# Substitutions in a nanobody designed against an HscB homolog

The target was the co-chaperone protein HscB homolog from Gammaproteobacteria.

Target sequence: MSEASGPDYFGLFGLPESFEVDTEALAERYRELQREAHPDRHAGGDDRQRRIAVQEAANINEGYRVLKDPVARARHLLERRGLPMNDETDTTMDPSFLMQQMELREQLAAVRQADDPFAALEDLRRTVDGAAREQREALAADFADGSQEALERAREGVRKLQFLQKLAAEADAVDEDLTEAS

Starting nanobody (VHH), numbered sequentially along the chain: EVQLVESGGGLVKPGGSLRLSCAASGFTFELRAMAWFRQAPGKEREFVSAIARNGGTYYADSVKGRFTISRDNAKNSLYLQMNSLRAEDTAVYYCAALRLLRKYSTDPEDYLYWGQGTLVTVSS

Predicted structure:
Amino acid sequence: MSEASGPDYFGLFGLPESFEVDTEALAERYRELQREAHPDRHAGGDDRQRRIAVQEAANINEGYRVLKDPVARARHLLERRGLPMNDETDTTMDPSFLMQQMELREQLAAVRQADDPFAALEDLRRTVDGAAREQREALAADFADGSQEALERAREGVRKLQFLQKLAAEADAVDEDLTEAS
Amino acid sequence: EVQLVESGGGLVKPGGSLRLSCAASGFTFELRAMAWFRQAPGKEREFVSAIARNGGTYYADSVKGRFTISRDNAKNSLYLQMNSLRAEDTAVYYCAALRLLRKYSTDPEDYLYWGQGTLVTVSS
């Protein structure tokens, strides 16, 4: 089974293959690639050149999306290390994580009915952001370790981080709703 | 404007050697994989060799062990050292630049920029 069946976005962007990414270097590489692929460079070209330019821009955007987002980046790293995640068959039900999920979802559901919804939302965001930070640190350590056992822990850690990111986005949506209603 | 200009072609006896050069301008050379293709009279253009951004090299089976591809990013130049030349190596050789974010390709349709070609004739 080939471990390099998909693209190597780290190599293609000229960045070290690691979970920790220099976000300024990533942004600079992205801007450089986008300037090279800009459609105006091929406005007078033939249909093949224009087709390739559109495909280049799409590929650059996908690579940037993957490397910029810690969840997508970690999934990409796992795939490159021969441990792709399969959301349909890979189920792990850590009881303490499931309890945390339930508690955080309950807090979010209660925000609108709290005495001070903005304060409740701020408390929720502080908890979610703290947990996400800890999970990103754990992922960085697991990928630096690189052992089979560490990469298996990283697979669970990606699921946890994905939940925390989704919950943060939901909290932001509630914040926007409350701000617009005021 | 983008230009790829090949040079170094000519007439050579079987067993001889030639070195092809390709000077690139008008695009960011180090961001693209580069390749050599060739086209013999009456035949389709075929892949000869490619070199990735990171320096990894790839060769068609028919030239492996005889041809060496290299690049010099400081000079925006691509090279092909051709040794142990055979009559079937007679062709027009083209320098080509690959679309962004591909490691290499043997498919001419994936190449964005092309040179005008340089003729190599291997004849007694």

All structures and effects on binding came from computed models of the complex, and none was measured.

(1) With binder phenylalanine 27 changed to tyrosine in CDR1, the predicted affinity rose sharply. The starting design could not be placed reliably on the target, whereas this variant could, with Tyr27 grazing target Glu36 and Arg41. A hydroxyl may suit those charged neighbours, but such marginal contact did not explain so large a gain. This variant became the parent.

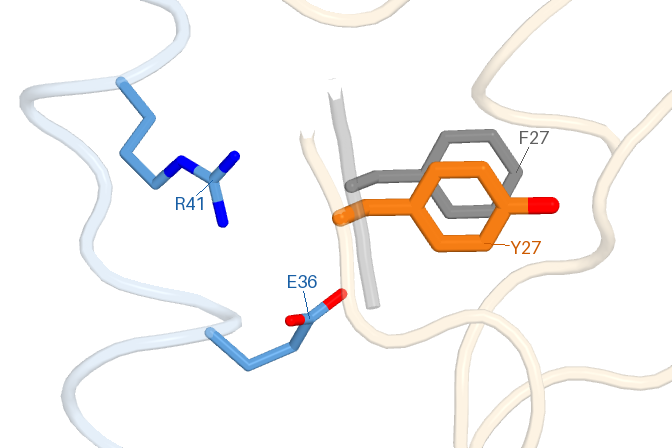
Phenylalanine 27 (gray) to tyrosine (orange), with target Glu36 and Arg41 (blue). Only one of the repeated predictions is pictured each time, with dashes for its possible hydrogen bonds; the text counts only contacts that most of the models share.

(2) The tyrosine 111 to glutamine variant in CDR3, modelled with the target, was seemingly a weaker binder. The backbone of Tyr111 had hydrogen-bonded to target Arg48. The variant docked differently, with Gln111 against target Ser96 and hydrogen-bonded to target Gln100, suggesting that the aromatic ring had helped to position the loop. The parent was retained.

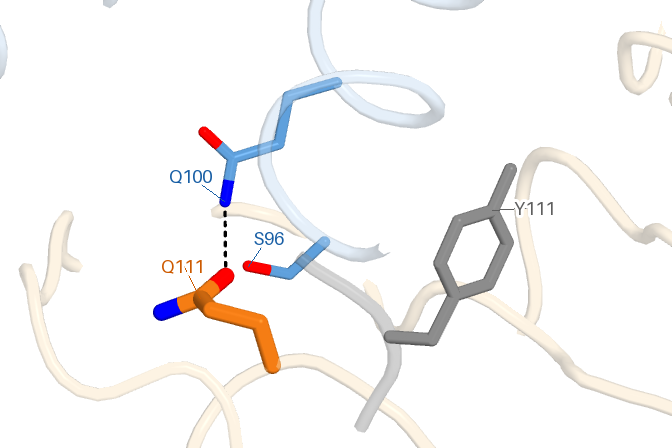
Tyrosine 111 to glutamine, with target Ser96 and Gln100 and the parent overlaid on the variant's pose.

(3) Changing lysine 103 and leucine 112, both in CDR3, to tyrosine was expected to weaken binding greatly. Lys103 had rested against target Glu3, while Leu112 had contacted target His42, Gln49 and Ile52, with a backbone hydrogen bond to Gln49. No reliable binding mode remained. Either the loss of positive charge near a glutamate or the added bulk at 112 could have been responsible.

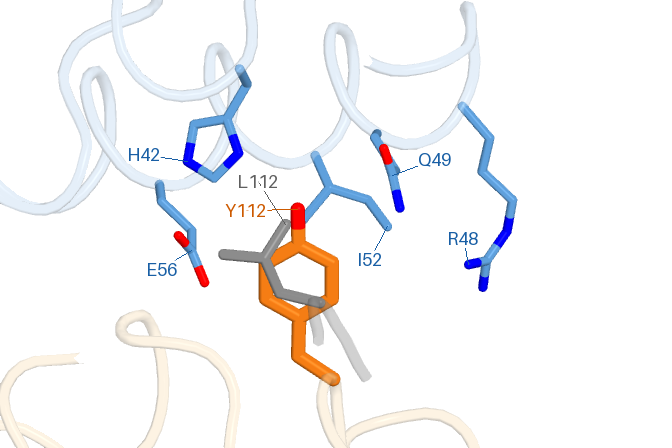
Leucine 112 to tyrosine, with target His42, Gln49 and Ile52.

(4) With leucine 112 alone changed to histidine, the predicted affinity fell steeply, and the binder's placement became uncertain. A flat, polar imidazole probably fitted less well than leucine against target Ile52 and the nonpolar parts of target His42 and Gln49.

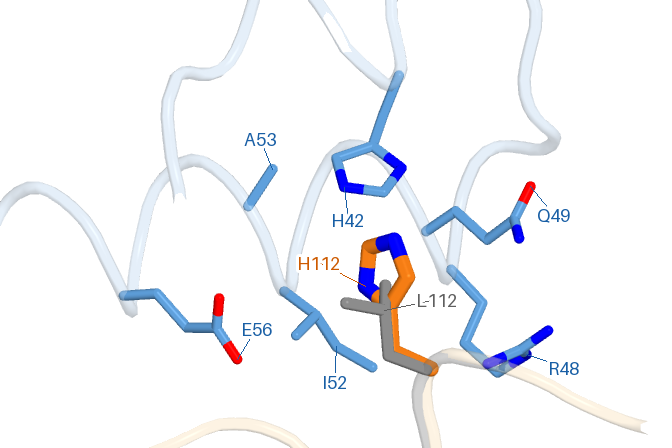
Leucine 112 to histidine, overlaid on the parent's pose, with target His42, Gln49 and Ile52.

(5) The variant combining leucine 31 to isoleucine (CDR1) and leucine 100 to phenylalanine (CDR3) was modelled as a much weaker binder. Leu31 had lain against target Leu33 and Glu36, and Leu100 against target Glu56, to which its backbone hydrogen-bonded. The variant had no dependable pose. Both substitutions preserved hydrophobicity, pointing to shape as the difficulty at one or both sites.

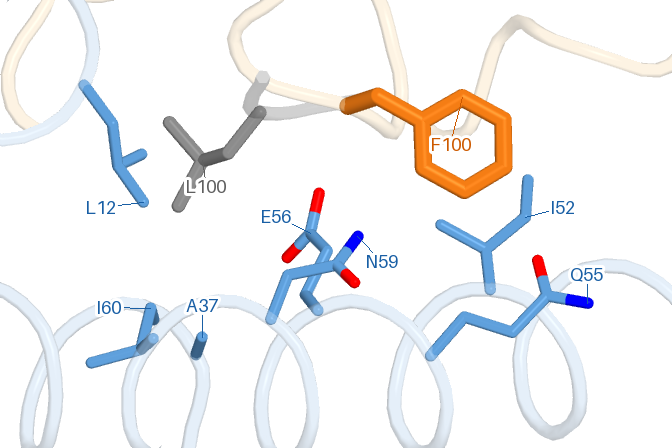
Leucine 100 to phenylalanine, overlaid on the parent's pose, with target Leu12, Glu56 and Ile60.

(6) Leucine 101 to isoleucine with tyrosine 113 to glutamine, both in CDR3, was expected to impair binding severely. Leu101 had nestled among target Pro7, Tyr9, Leu12 and Asn59, and Tyr113 had contacted and hydrogen-bonded to target His42. The complex was no longer well defined. Branching nearer the backbone at 101 or loss of the ring at 113 may have spoiled the fit.

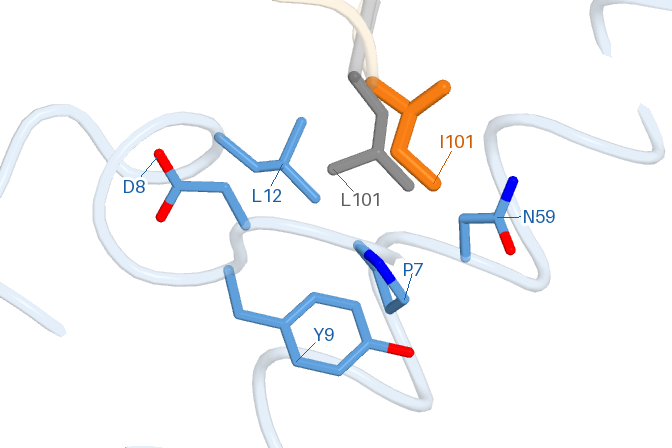
Leucine 101 to isoleucine, with target Pro7, Tyr9, Leu12 and Asn59.

(7) With leucine 31 changed to valine and tyrosine 113 to tryptophan, the predicted affinity rose. Whereas Leu31 had packed against target Leu33 and Glu36, the smaller Val31 only brushed target Gly11 through Gly14, Arg29 and Leu33. Trp113 stayed against target His42 without the hydrogen bond. Binder Thr28 and Glu30 gained packing and a salt bridge, respectively, with target Arg29, and binder Arg53 reached target Gly11. Meanwhile, binder Arg32 lost its salt bridge to target Glu36, and binder Arg99 its packing against target Gln55. This rearrangement may have underlain the gain, which could not be assigned to either substitution. Both were carried forward in the new parent.

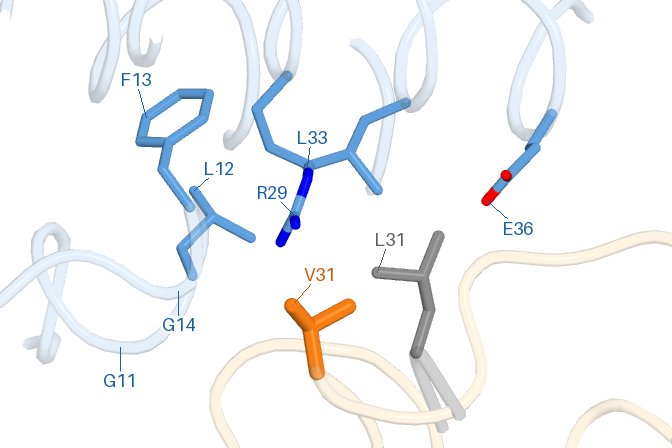
Leucine 31 to valine, with target Gly11 through Gly14, Arg29, Leu33 and Glu36.

(8) The variant with tyrosine 27 to lysine and leucine 101 to asparagine appeared, when modelled, to be a far weaker binder. Tyr27 had only skimmed target Glu36, but Leu101 had contacted target Pro7, Asp8, Tyr9, Leu12 and Asn59. No convincing pose emerged. An amide would probably suit that partly hydrophobic patch poorly, although Lys27 may also have contributed.

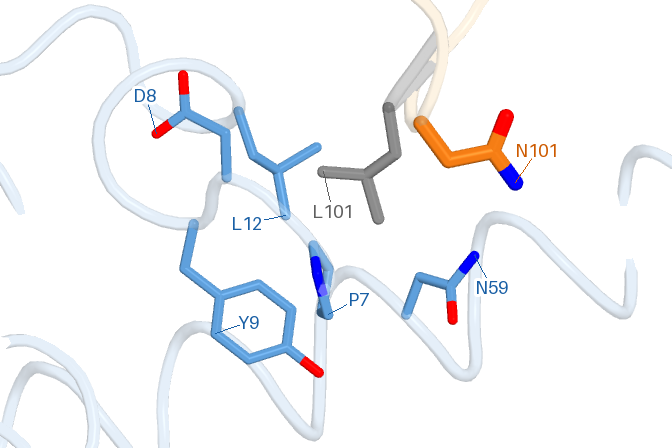
Leucine 101 to asparagine, overlaid on the parent's pose, with target Pro7, Asp8, Tyr9, Leu12 and Asn59.

(9) Leucine 100 to phenylalanine, this time alone, was expected to weaken binding greatly. In this parent, Leu100 fitted against target Leu12, Glu56 and Ile60 and kept its backbone hydrogen bond to Glu56. The variant could not be docked with confidence, suggesting that the site lacked room for a rigid aromatic ring.

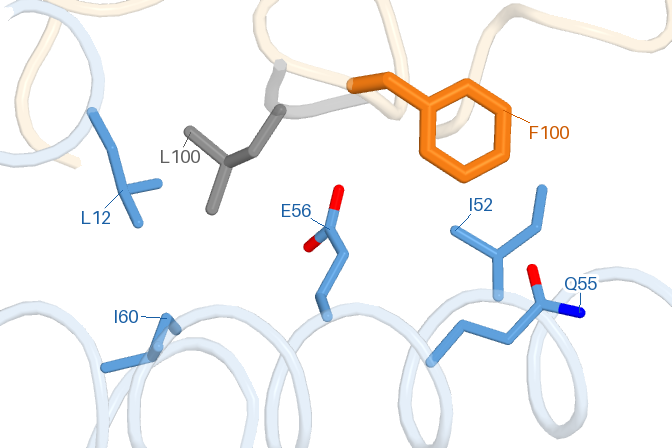
Leucine 100 to phenylalanine, overlaid on the parent's pose, with target Leu12, Ile52, Gln55, Glu56 and Ile60.

(10) With tyrosine 27 changed to asparagine, the predicted affinity dropped sharply, and the binding mode became uncertain. The faint contact between Tyr27 and target Glu36 did not account for this. An aromatic residue here may instead have supported the conformation of CDR1.

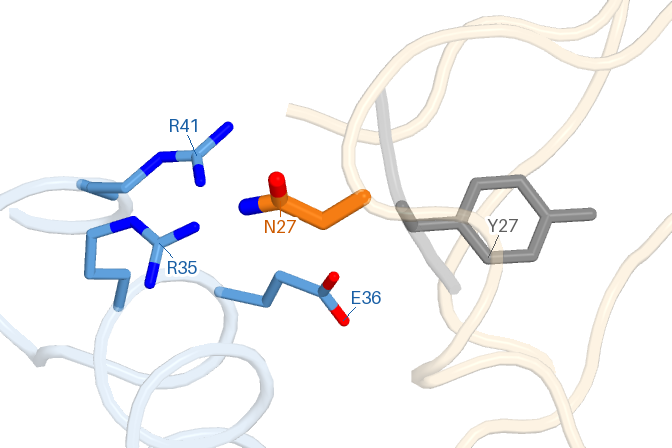
Tyrosine 27 to asparagine, overlaid on the parent's pose, with target Arg35, Glu36 and Arg41.

(11) The variant pairing tyrosine 27 to phenylalanine with asparagine 54 to aspartate (CDR2) was modelled as a stronger binder. Phe27, like Tyr27, scarcely reached target Glu36, and neither residue at 54 touched the target consistently, so the contacts left the gain unexplained. Aspartate was not tested alone, but the hydroxyl at 27 was evidently dispensable in this background. This variant became the parent.

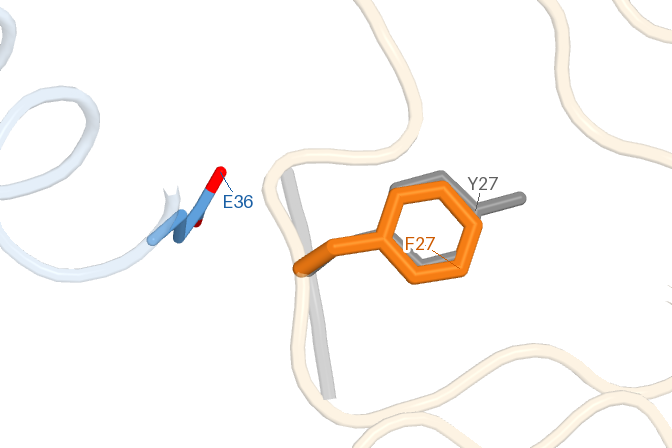
Tyrosine 27 to phenylalanine, with target Glu36.

(12) Valine 31 to asparagine with leucine 112 to threonine was expected to reduce binding severely. Val31 had lightly touched target Gly11 through Gly14, Arg29 and Leu33, and Leu112 had leaned on target Gln49 and Ile52. The variant lacked a reliable pose. Both substitutions brought polar groups near hydrophobic target residues, and either may have been costly.

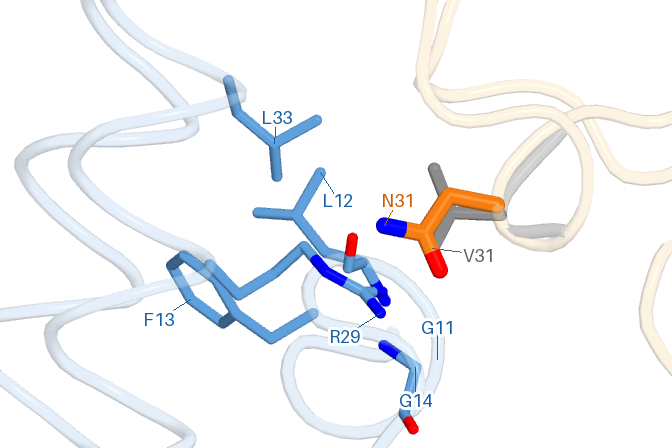
Valine 31 to asparagine, overlaid on the parent's pose, with target Gly11 through Gly14, Arg29 and Leu33.

(13) With arginine 99 changed to serine in CDR3, the predicted affinity fell steeply. Arg99 had lain against target Ile52 and hydrogen-bonded to target Gln55, whereas Ser99 merely grazed target Ile52 and Glu56. Binder Leu101 also left target Pro7, Asp8 and Leu12 for Gln55 and Glu56, and closer contact between binder Phe27 and target Glu36 did not compensate. The long arginine side chain thus seemed both to grip the target helix and to keep CDR3 in register.

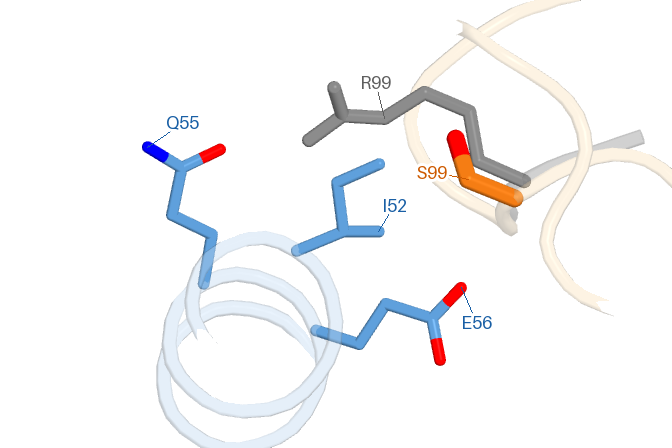
Arginine 99 to serine, with target Ile52, Gln55 and Glu56.

(14) The variant with threonine 28 to leucine (CDR1) and arginine 53 to asparagine (CDR2) was modelled as binding about as well as the parent. Leu28 kept the backbone hydrogen bond to target Glu36, lost the side-chain one, and contacted target Leu33 instead of Arg29. Asn53 still hydrogen-bonded to the backbone of target Gly11 but gave up the packing there and the salt bridge to target Asp8. A salt bridge from binder Arg32 to target Glu36 and a backbone hydrogen bond from binder Leu112 to target Gln49 may have offset these losses. The parent was retained.

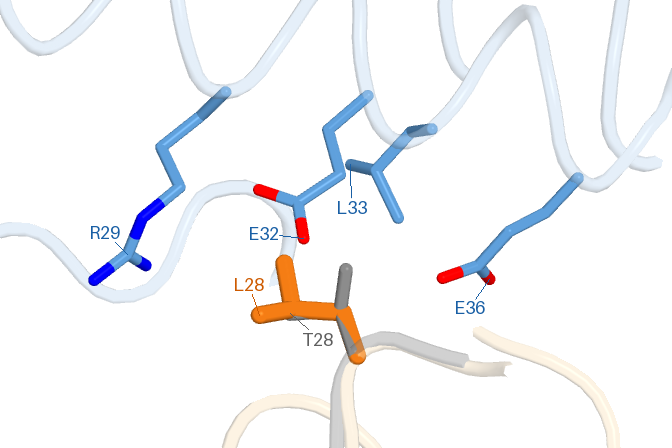
Threonine 28 to leucine, with target Arg29, Glu32, Leu33 and Glu36.

(15) Valine 31 to leucine with leucine 100 to isoleucine was expected to weaken binding greatly. Val31 had made only glancing contacts, while Leu100 had fitted against target Leu12, Glu56 and Ile60. No well-defined complex was obtained. An earlier parent had accommodated Leu31, which cast suspicion on the β-branched Ile100, although the two effects were not separated.

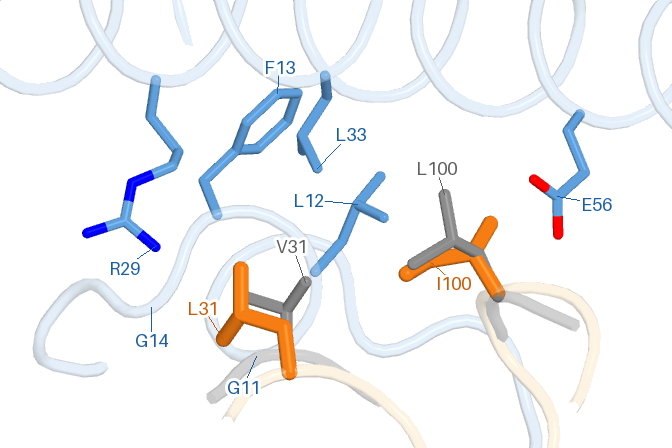
Valine 31 to leucine and leucine 100 to isoleucine, with target Leu12, Arg29, Leu33 and Glu56.

(16) With glutamate 109 changed to glutamine and leucine 112 to tryptophan, both in CDR3, the predicted affinity fell sharply. Glu109 had held target Arg48 through a salt bridge, packing and a backbone hydrogen bond, and Leu112 had contacted target Gln49 and Ile52. The variant's placement was unreliable, possibly because glutamine could not form the ion pair, because the indole was too large, or both.

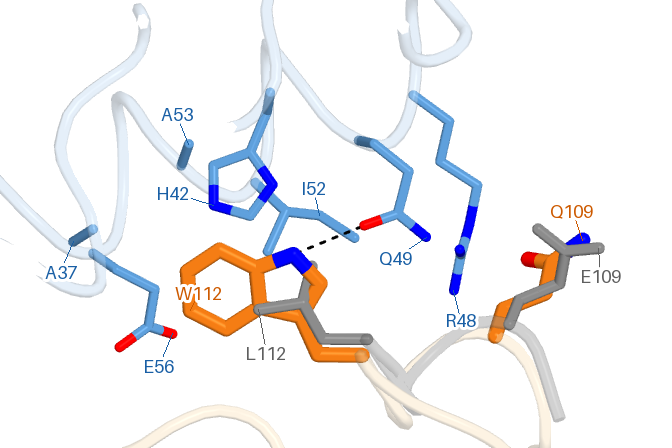
Glutamate 109 to glutamine and leucine 112 to tryptophan, with target His42, Arg48, Gln49 and Ile52.

Variant 11 was the best overall and was predicted to bind far more strongly than the starting design, with moderate confidence in its modelled interface. It differed from the start by leucine 31 to valine, asparagine 54 to aspartate and tyrosine 113 to tryptophan.

Final sequence: EVQLVESGGGLVKPGGSLRLSCAASGFTFEVRAMAWFRQAPGKEREFVSAIARDGGTYYADSVKGRFTISRDNAKNSLYLQMNSLRAEDTAVYYCAALRLLRKYSTDPEDYLWWGQGTLVTVSS

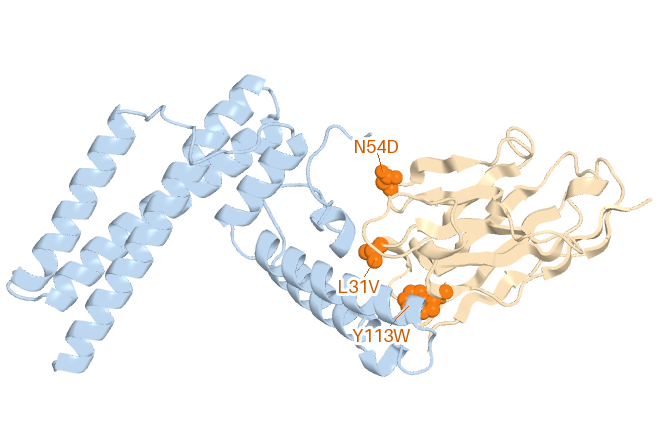
The final complex, with the target in pale blue, the binder in pale orange and side chains differing from the start as orange spheres.

The predictions favored an interface carried largely by CDR3. Binder Leu100 fitted against target Leu12, Glu56 and Ile60, binder Leu101 against target Pro7, Asp8, Leu12 and Asn59, and binder Leu112 against target Gln49 and Ile52. Around these leucines, the best model placed a long hydrogen-bond donor at 99 beside target Gln55, an acid at 109 beside target Arg48, and an aromatic ring at 113 against target His42. Outside CDR3, binder Glu30, Arg32 and Arg53 paired with target Arg29, Glu56 and Asp8, respectively, although the last pair appeared replaceable. A small hydrophobic residue at 31 was favored in combination with Trp113, as was Asp54 in combination with Phe27.

Single substitutions argued against an aromatic ring at binder position 100, histidine at 112, a short side chain at 99, and amides in place of the aromatic residues at 27 and 111. On the weaker evidence of paired substitutions, the predictions also disfavored β-branching at 100 or 101, asparagine at 31 or 101, loss of charge at 109, and bulkier or smaller polar replacements for Leu112.